Target, a PadR family transcriptional regulator: MKELTLSEIIFLLAIWRLEDNAYGVTIRKQIAKVTWKTYTYGTLYSALDQLFKKGYVIKSAGPPTPERGGRSKIFYKLTQEGIKALKASRELQKTIWRGIPELTFAKV

Starting design, a 65-residue minibinder: SSKEKLERFEEEFKDEADEAMQKAYVEMQKAFASGSREAVKAVYDKFAGSFEKELAAKIKKTLGL

The site combined a helical patch of the target, comprising Val25, Tyr41, Gly42, Thr43, Tyr45 and Ser46 with the adjoining Thr40, and a basic loop running from Arg68 to Lys73 into the strand bearing Ile74 and Tyr76. The binder covered the patch with the second helix, the first helix's Glu10 and nearby Lys14, and presented acidic loop residues to the arginines. Every structure and binding effect described here was computed, and none was measured. Each mutant was compared with the template, the best design up to that point, and all changes were in the binder.

Changing Lys14 to Ala and Glu52 to Phe made the design rank far worse. Lys14 had lain against the target's Val25 and Tyr41, and Glu52 had formed a salt bridge with its Arg71. Alanine lacks the reach and phenylalanine the charge, but no reliable complex emerged to show which loss mattered.

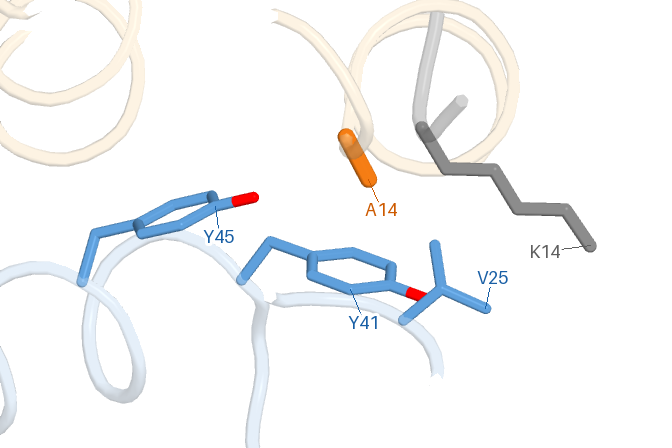
Lys14 to Ala near the target's Val25, Tyr41 and Tyr45, with the old side chain gray, the new one orange and target residues blue. These views use one predicted model apiece and draw its polar contacts as dashes; only those that persist from model to model count as bonds in the text.

With Gln22 to Leu alone, predicted affinity fell steeply, and the binding mode became uncertain. This second-helix glutamine had rested on the target's Tyr45 and Ile74 and hydrogen-bonded to its Tyr76. Leucine is similar in size but has no amide, suggesting that the position needed polarity as well as bulk.

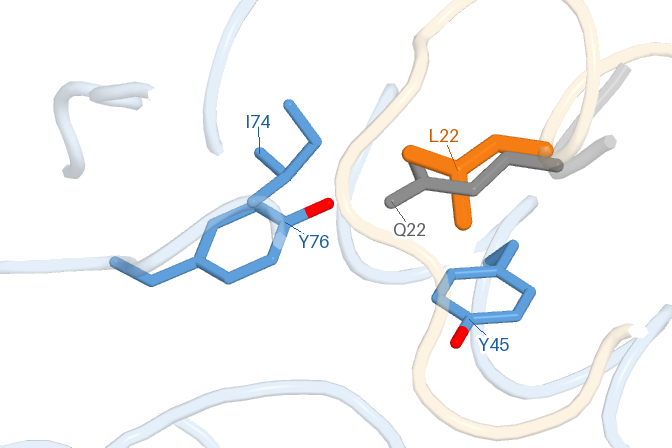
Gln22 to Leu, laid onto the template's pose, with the target's Tyr45, Ile74 and Tyr76.

A mutant combining Ala17 to Ser, Asp18 to Trp and Val26 to Asn was predicted to bind much more weakly. It could not be placed with confidence. The two loop residues had touched the target's Tyr45 and Arg71, respectively, while Val26 had covered its Gly42, Tyr45 and Ser46. Losing either an acid beside arginine or a nonpolar contact could have been costly.

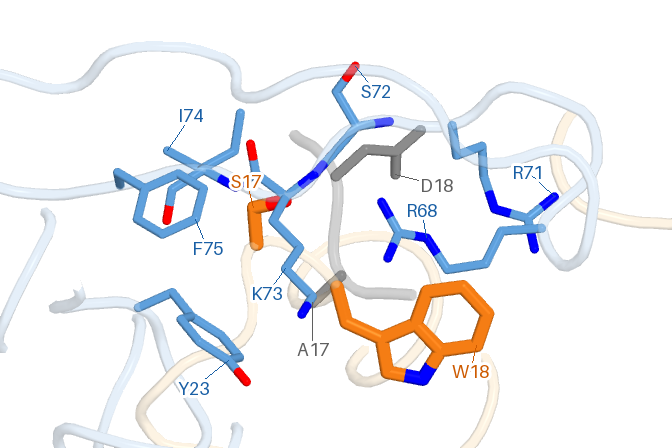
Asp18 to Trp and Ala17 to Ser, laid onto the template's pose, near target residues Arg71 to Phe75.

Glu10 to Asp with Tyr25 to His ranked better and became the template. The shorter acid still lay against the target's Tyr41 and hydrogen-bonded to its backbone, but gave up Thr40 and Gly42. His25, in the second helix, kept the contacts with the target's Tyr41 and Tyr45. The binder's Asp15 also lost a backbone hydrogen bond to the target's Arg68. Smaller side chains may have fitted more comfortably, though the contacts did not explain the gain.

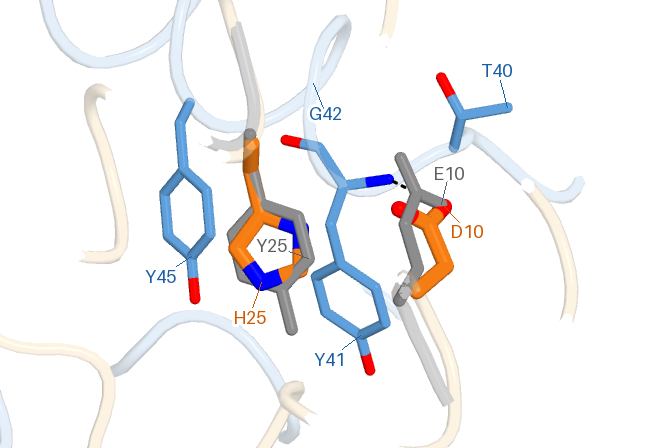
Glu10 to Asp and Tyr25 to His beside the target's Thr40, Tyr41, Gly42 and Tyr45.

Predicted affinity decreased sharply with Glu12 to Met, Ala17 to Asn and Asp18 to Ser, and no dependable pose was found. Glu12 had made no lasting target contact, so suspicion fell on the loop, which had lost an acid near the target's Arg71.

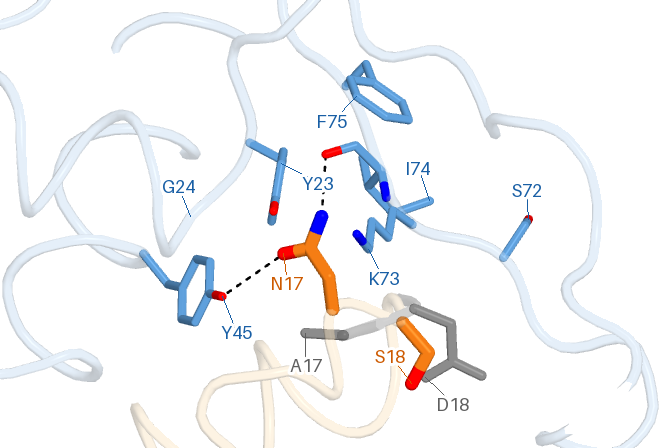
Ala17 to Asn and Asp18 to Ser near the target's Tyr45 and Ser72 to Phe75.

Together, Glu16 to Tyr, Gln22 to Arg and His25 to Phe were expected to hurt badly. The interface was left unresolved. The changes removed a salt bridge to the target's Arg68, replaced the amide that bonded to its Tyr76 with a long cation, and put a nonpolar ring against its Tyr41 and Tyr45. Their effects could not be separated.

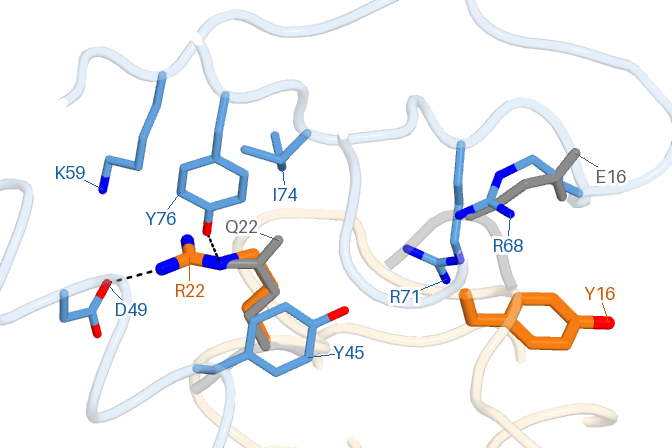
Gln22 to Arg and Glu16 to Tyr with the target's Tyr45, Arg68, Arg71, Ile74 and Tyr76.

The combination of Glu16 to Tyr, Ala17 to Asp and Gln29 to Asp was predicted to bind more tightly, and all three were carried forward. Tyr16 lay against the target's Arg68, giving up the salt bridge and a contact with Thr65. Residue 17 moved from the target's Tyr45 to its Lys73, a plausible partner for an acid. Asp29, in the second helix, retained hydrogen bonds to the target's Thr40 and Thr43 and contact with Gly42, though not the bond to the Thr43 backbone. Carboxylates often suit threonine hydroxyls at the start of a helix, but no single change could be credited.

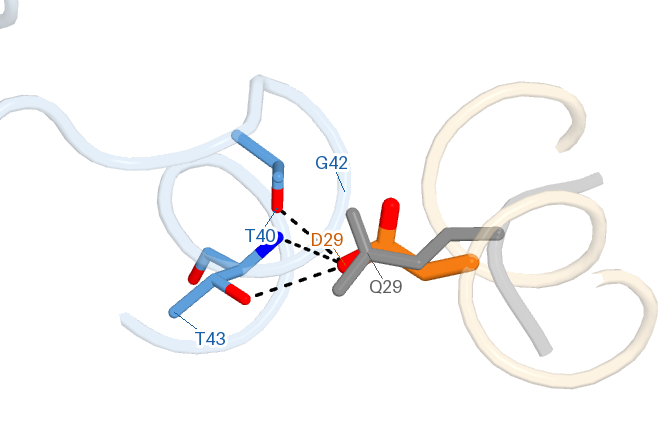
Gln29 to Asp facing the target's Thr40, Gly42 and Thr43.

Lys14 to Ile, Glu19 to Lys and His25 to Gln together ranked much worse, without a convincing complex. A branched residue replaced the long chain lying on the target's Val25 and Tyr41, and the ring against its two tyrosines was gone. Reversing the charge at position 19 also turned a salt bridge with the target's Lys59 into a likely repulsion.

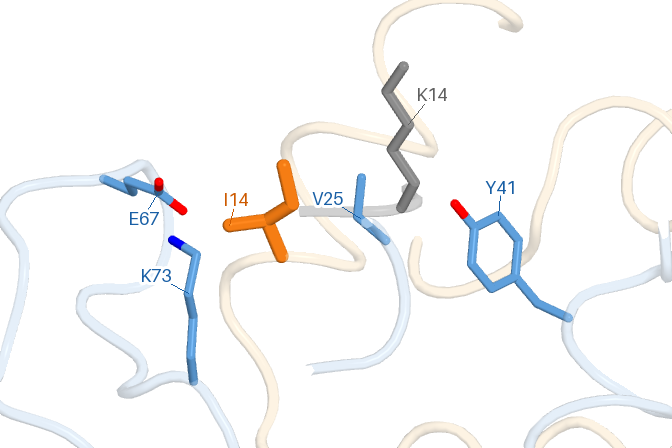
Lys14 to Ile, laid onto the template's pose, near the target's Val25 and Tyr41.

For Tyr16 to Trp, Asp17 to Gln and Gln22 to Leu, predicted affinity dropped a long way. Yet contacts were gained: Trp16 reached the target's Arg71 as well as Arg68, Gln17 added its Tyr23 and a backbone hydrogen bond with Ile74, and Leu22 touched both Tyr45 and Ile74. These may not have compensated for losing the charge near the target's Lys73 and the hydrogen bond to its Tyr76.

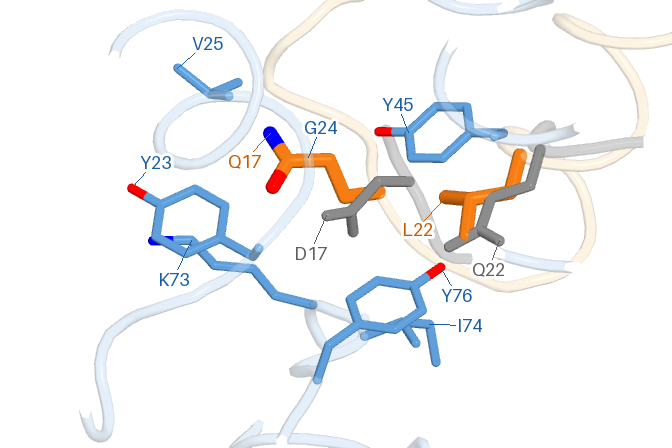
Asp17 to Gln and Gln22 to Leu among the target's Tyr23, Tyr45, Lys73, Ile74 and Tyr76.

On its own, Asp18 to Ile was expected to hurt severely, and the pose became doubtful. Asp18 had formed a salt bridge with the target's Arg71, which isoleucine cannot do. Aspartate also suits tight turns, so the loop's shape may have suffered.

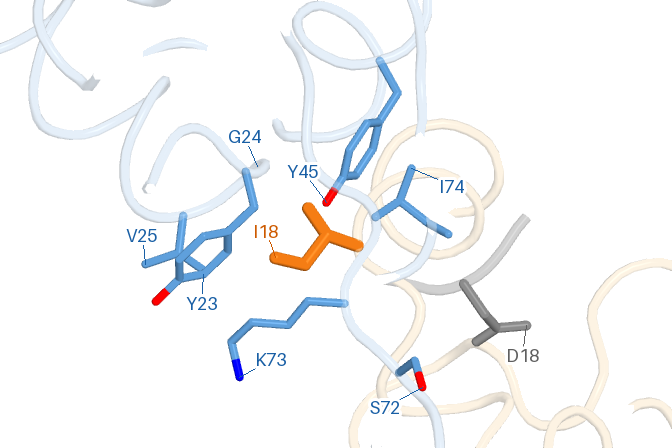
Asp18 to Ile, laid onto the template's pose, near the target's Tyr45, Ser72, Lys73 and Ile74.

The mutant carrying Asp10 to Phe, His25 to Phe and Phe51 to His ranked far below the template. Phe10 touched the target's Thr40 and Tyr41 but lost the hydrogen bond to the Tyr41 backbone, and Phe25 met the same tyrosines as histidine had. His51 swapped packing on the target's Arg71 for a hydrogen bond, while the binder's Ser50 lost its backbone bond to that arginine. Covering a target backbone group without supplying a partner was one possible cost.

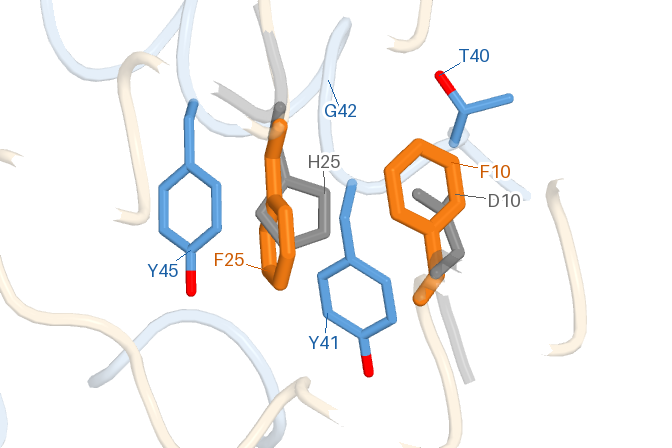
His25 to Phe and Asp10 to Phe against the target's Thr40, Tyr41, Gly42 and Tyr45.

Much weaker binding was predicted for Lys14 to Arg, Glu19 to Gln and Glu52 to Val, which gave no trustworthy pose. The charges that had paired with the target's Lys59 and Arg71 were both removed. Position 14 stayed positive, but a broad guanidinium may have fitted poorly by the target's Val25 and Tyr41.

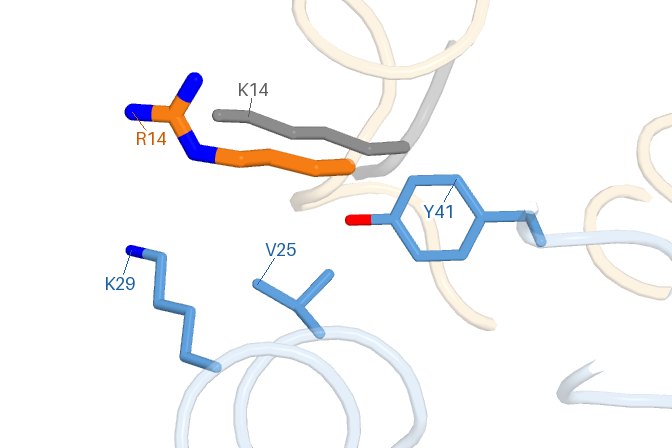
Lys14 to Arg near the target's Val25, Lys29 and Tyr41.

When Asp10 to Glu was joined by Asp17 to Asn and Gln22 to Leu, predicted affinity fell heavily. No binding mode stood out. Glutamate had been workable at position 10 in the starting design, so likelier causes were the neutralized contact with the target's Lys73 and Leu22, already unfavorable alone.

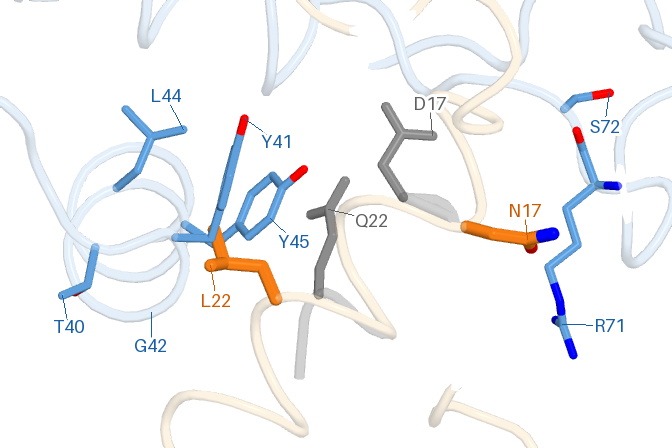
Asp17 to Asn and Gln22 to Leu, laid onto the template's pose, with the target's Tyr41, Tyr45, Arg71 and Ser72.

Glu52 to Asp left the ranking about the same and was not kept. The shorter acid lost its salt bridge to the target's Arg71, and the binder's Asp18, Ser50 and Phe51 each lost a contact with that arginine. This salt bridge therefore seemed dispensable, at least while position 52 stayed acidic.

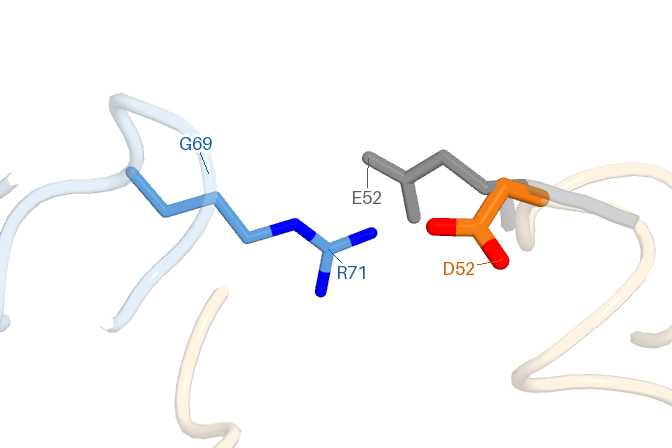
Glu52 to Asp beside the target's Gly69 and Arg71.

Predicted affinity rose with Leu55 to Arg, giving a new template. Both side chains, in the fourth helix, only grazed the target's Arg71, so the benefit was probably indirect. The binder's Tyr16 now lay on Arg71 and its Asp17 on the target's Ile74, while Asp18 and Ser50 let go of Arg71. Asp18 thus seemed able to do without its salt bridge, hinting that isoleucine there had disturbed something else.

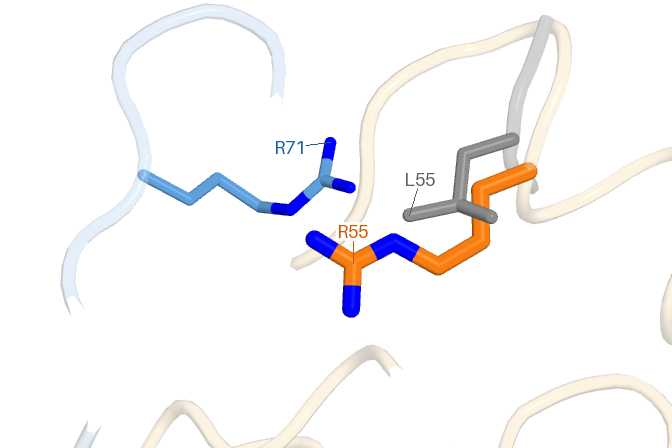
Leu55 to Arg near the target's Arg71.

The single change Lys14 to Asn was predicted to weaken binding greatly. Asparagine still touched the target's Tyr41 but no longer reached its Val25, and the binder's Asp17 lost both its packing and its hydrogen bond with the target's Ile74. New contacts from Asp10 to the target's Thr40 and from Asp18 to its Arg71 apparently did not make up for this. Lysine's long, slender chain may have helped seat the whole loop.

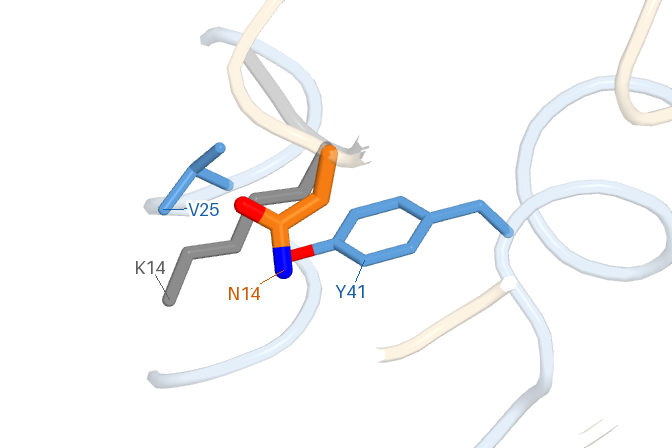
Lys14 to Asn beside the target's Val25 and Tyr41.

Asp17 to Gln, Ala24 to Lys and Asp29 to Lys sent the design far down the ranking, with its placement uncertain. Ala24 had had no regular target contact, but Asp17 had engaged the target's Lys73 and Ile74, and Asp29 its Thr40 and Thr43. Unlike aspartate or glutamine, a lysine side chain cannot accept hydrogen bonds from those threonines.

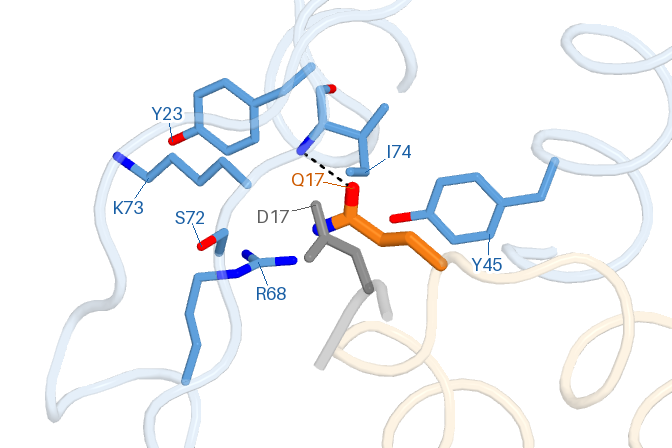
Asp17 to Gln near the target's Tyr45, Ser72, Lys73 and Ile74.

A large decrease in predicted affinity accompanied Asp17 to Lys, His25 to Phe and Asp29 to Lys. With no credible complex, the cause could only be inferred: Lys17 would put a like charge beside the target's Lys73, and Lys29 again removed the acceptor for its threonines. The part played by Phe25 remained unclear.

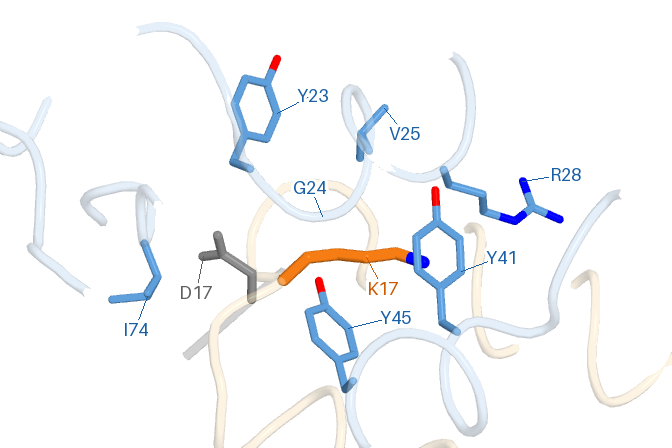
Asp17 to Lys, laid onto the template's pose, near the target's Val25, Arg28, Tyr45 and Ile74.

The best design overall was the Leu55 to Arg mutant, which also carried Asp10, Tyr16, Asp17, His25 and Asp29. It ranked far better than the start, and its interface was modelled with confidence.

Final design: SSKEKLERFDEEFKDYDDEAMQKAHVEMDKAFASGSREAVKAVYDKFAGSFEKERAAKIKKTLGL

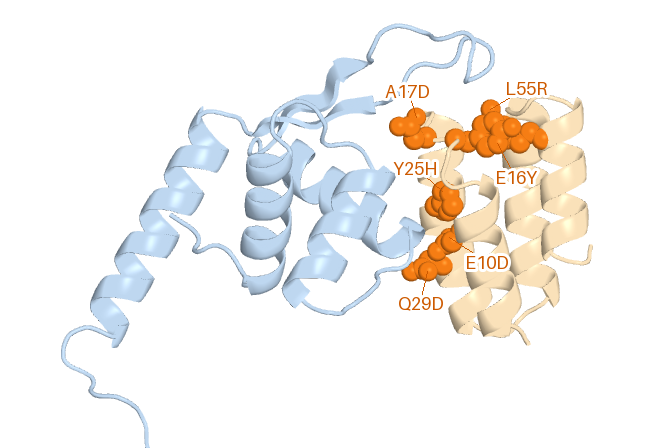
The final complex, with the target pale blue, the binder pale orange and side chains that differ from the start as orange spheres.

Against the target's helical patch, the predictions favored a small acid at binder position 10 for the Tyr41 backbone, lysine at 14 across Val25 and Tyr41, and a hydrogen-bond acceptor such as aspartate at 29 for Thr40 and Thr43. Around the target's Tyr45, they favored glutamine at 22, a polar ring such as histidine at 25 and a compact valine at 26. Toward its basic loop, they favored tyrosine at 16 on Arg71 and aspartate at 17 by Lys73 and Ile74, with acids retained at 18, 19 and 52 and arginine at the periphery at 55. Many of these preferences came from grouped changes. The clearest things to avoid, each tested alone, were asparagine at 14, isoleucine at 18 and leucine at 22, while positive charge at 17, 19 or 29 and phenylalanine at 10 or 25 appeared only in mutants predicted to bind much more weakly.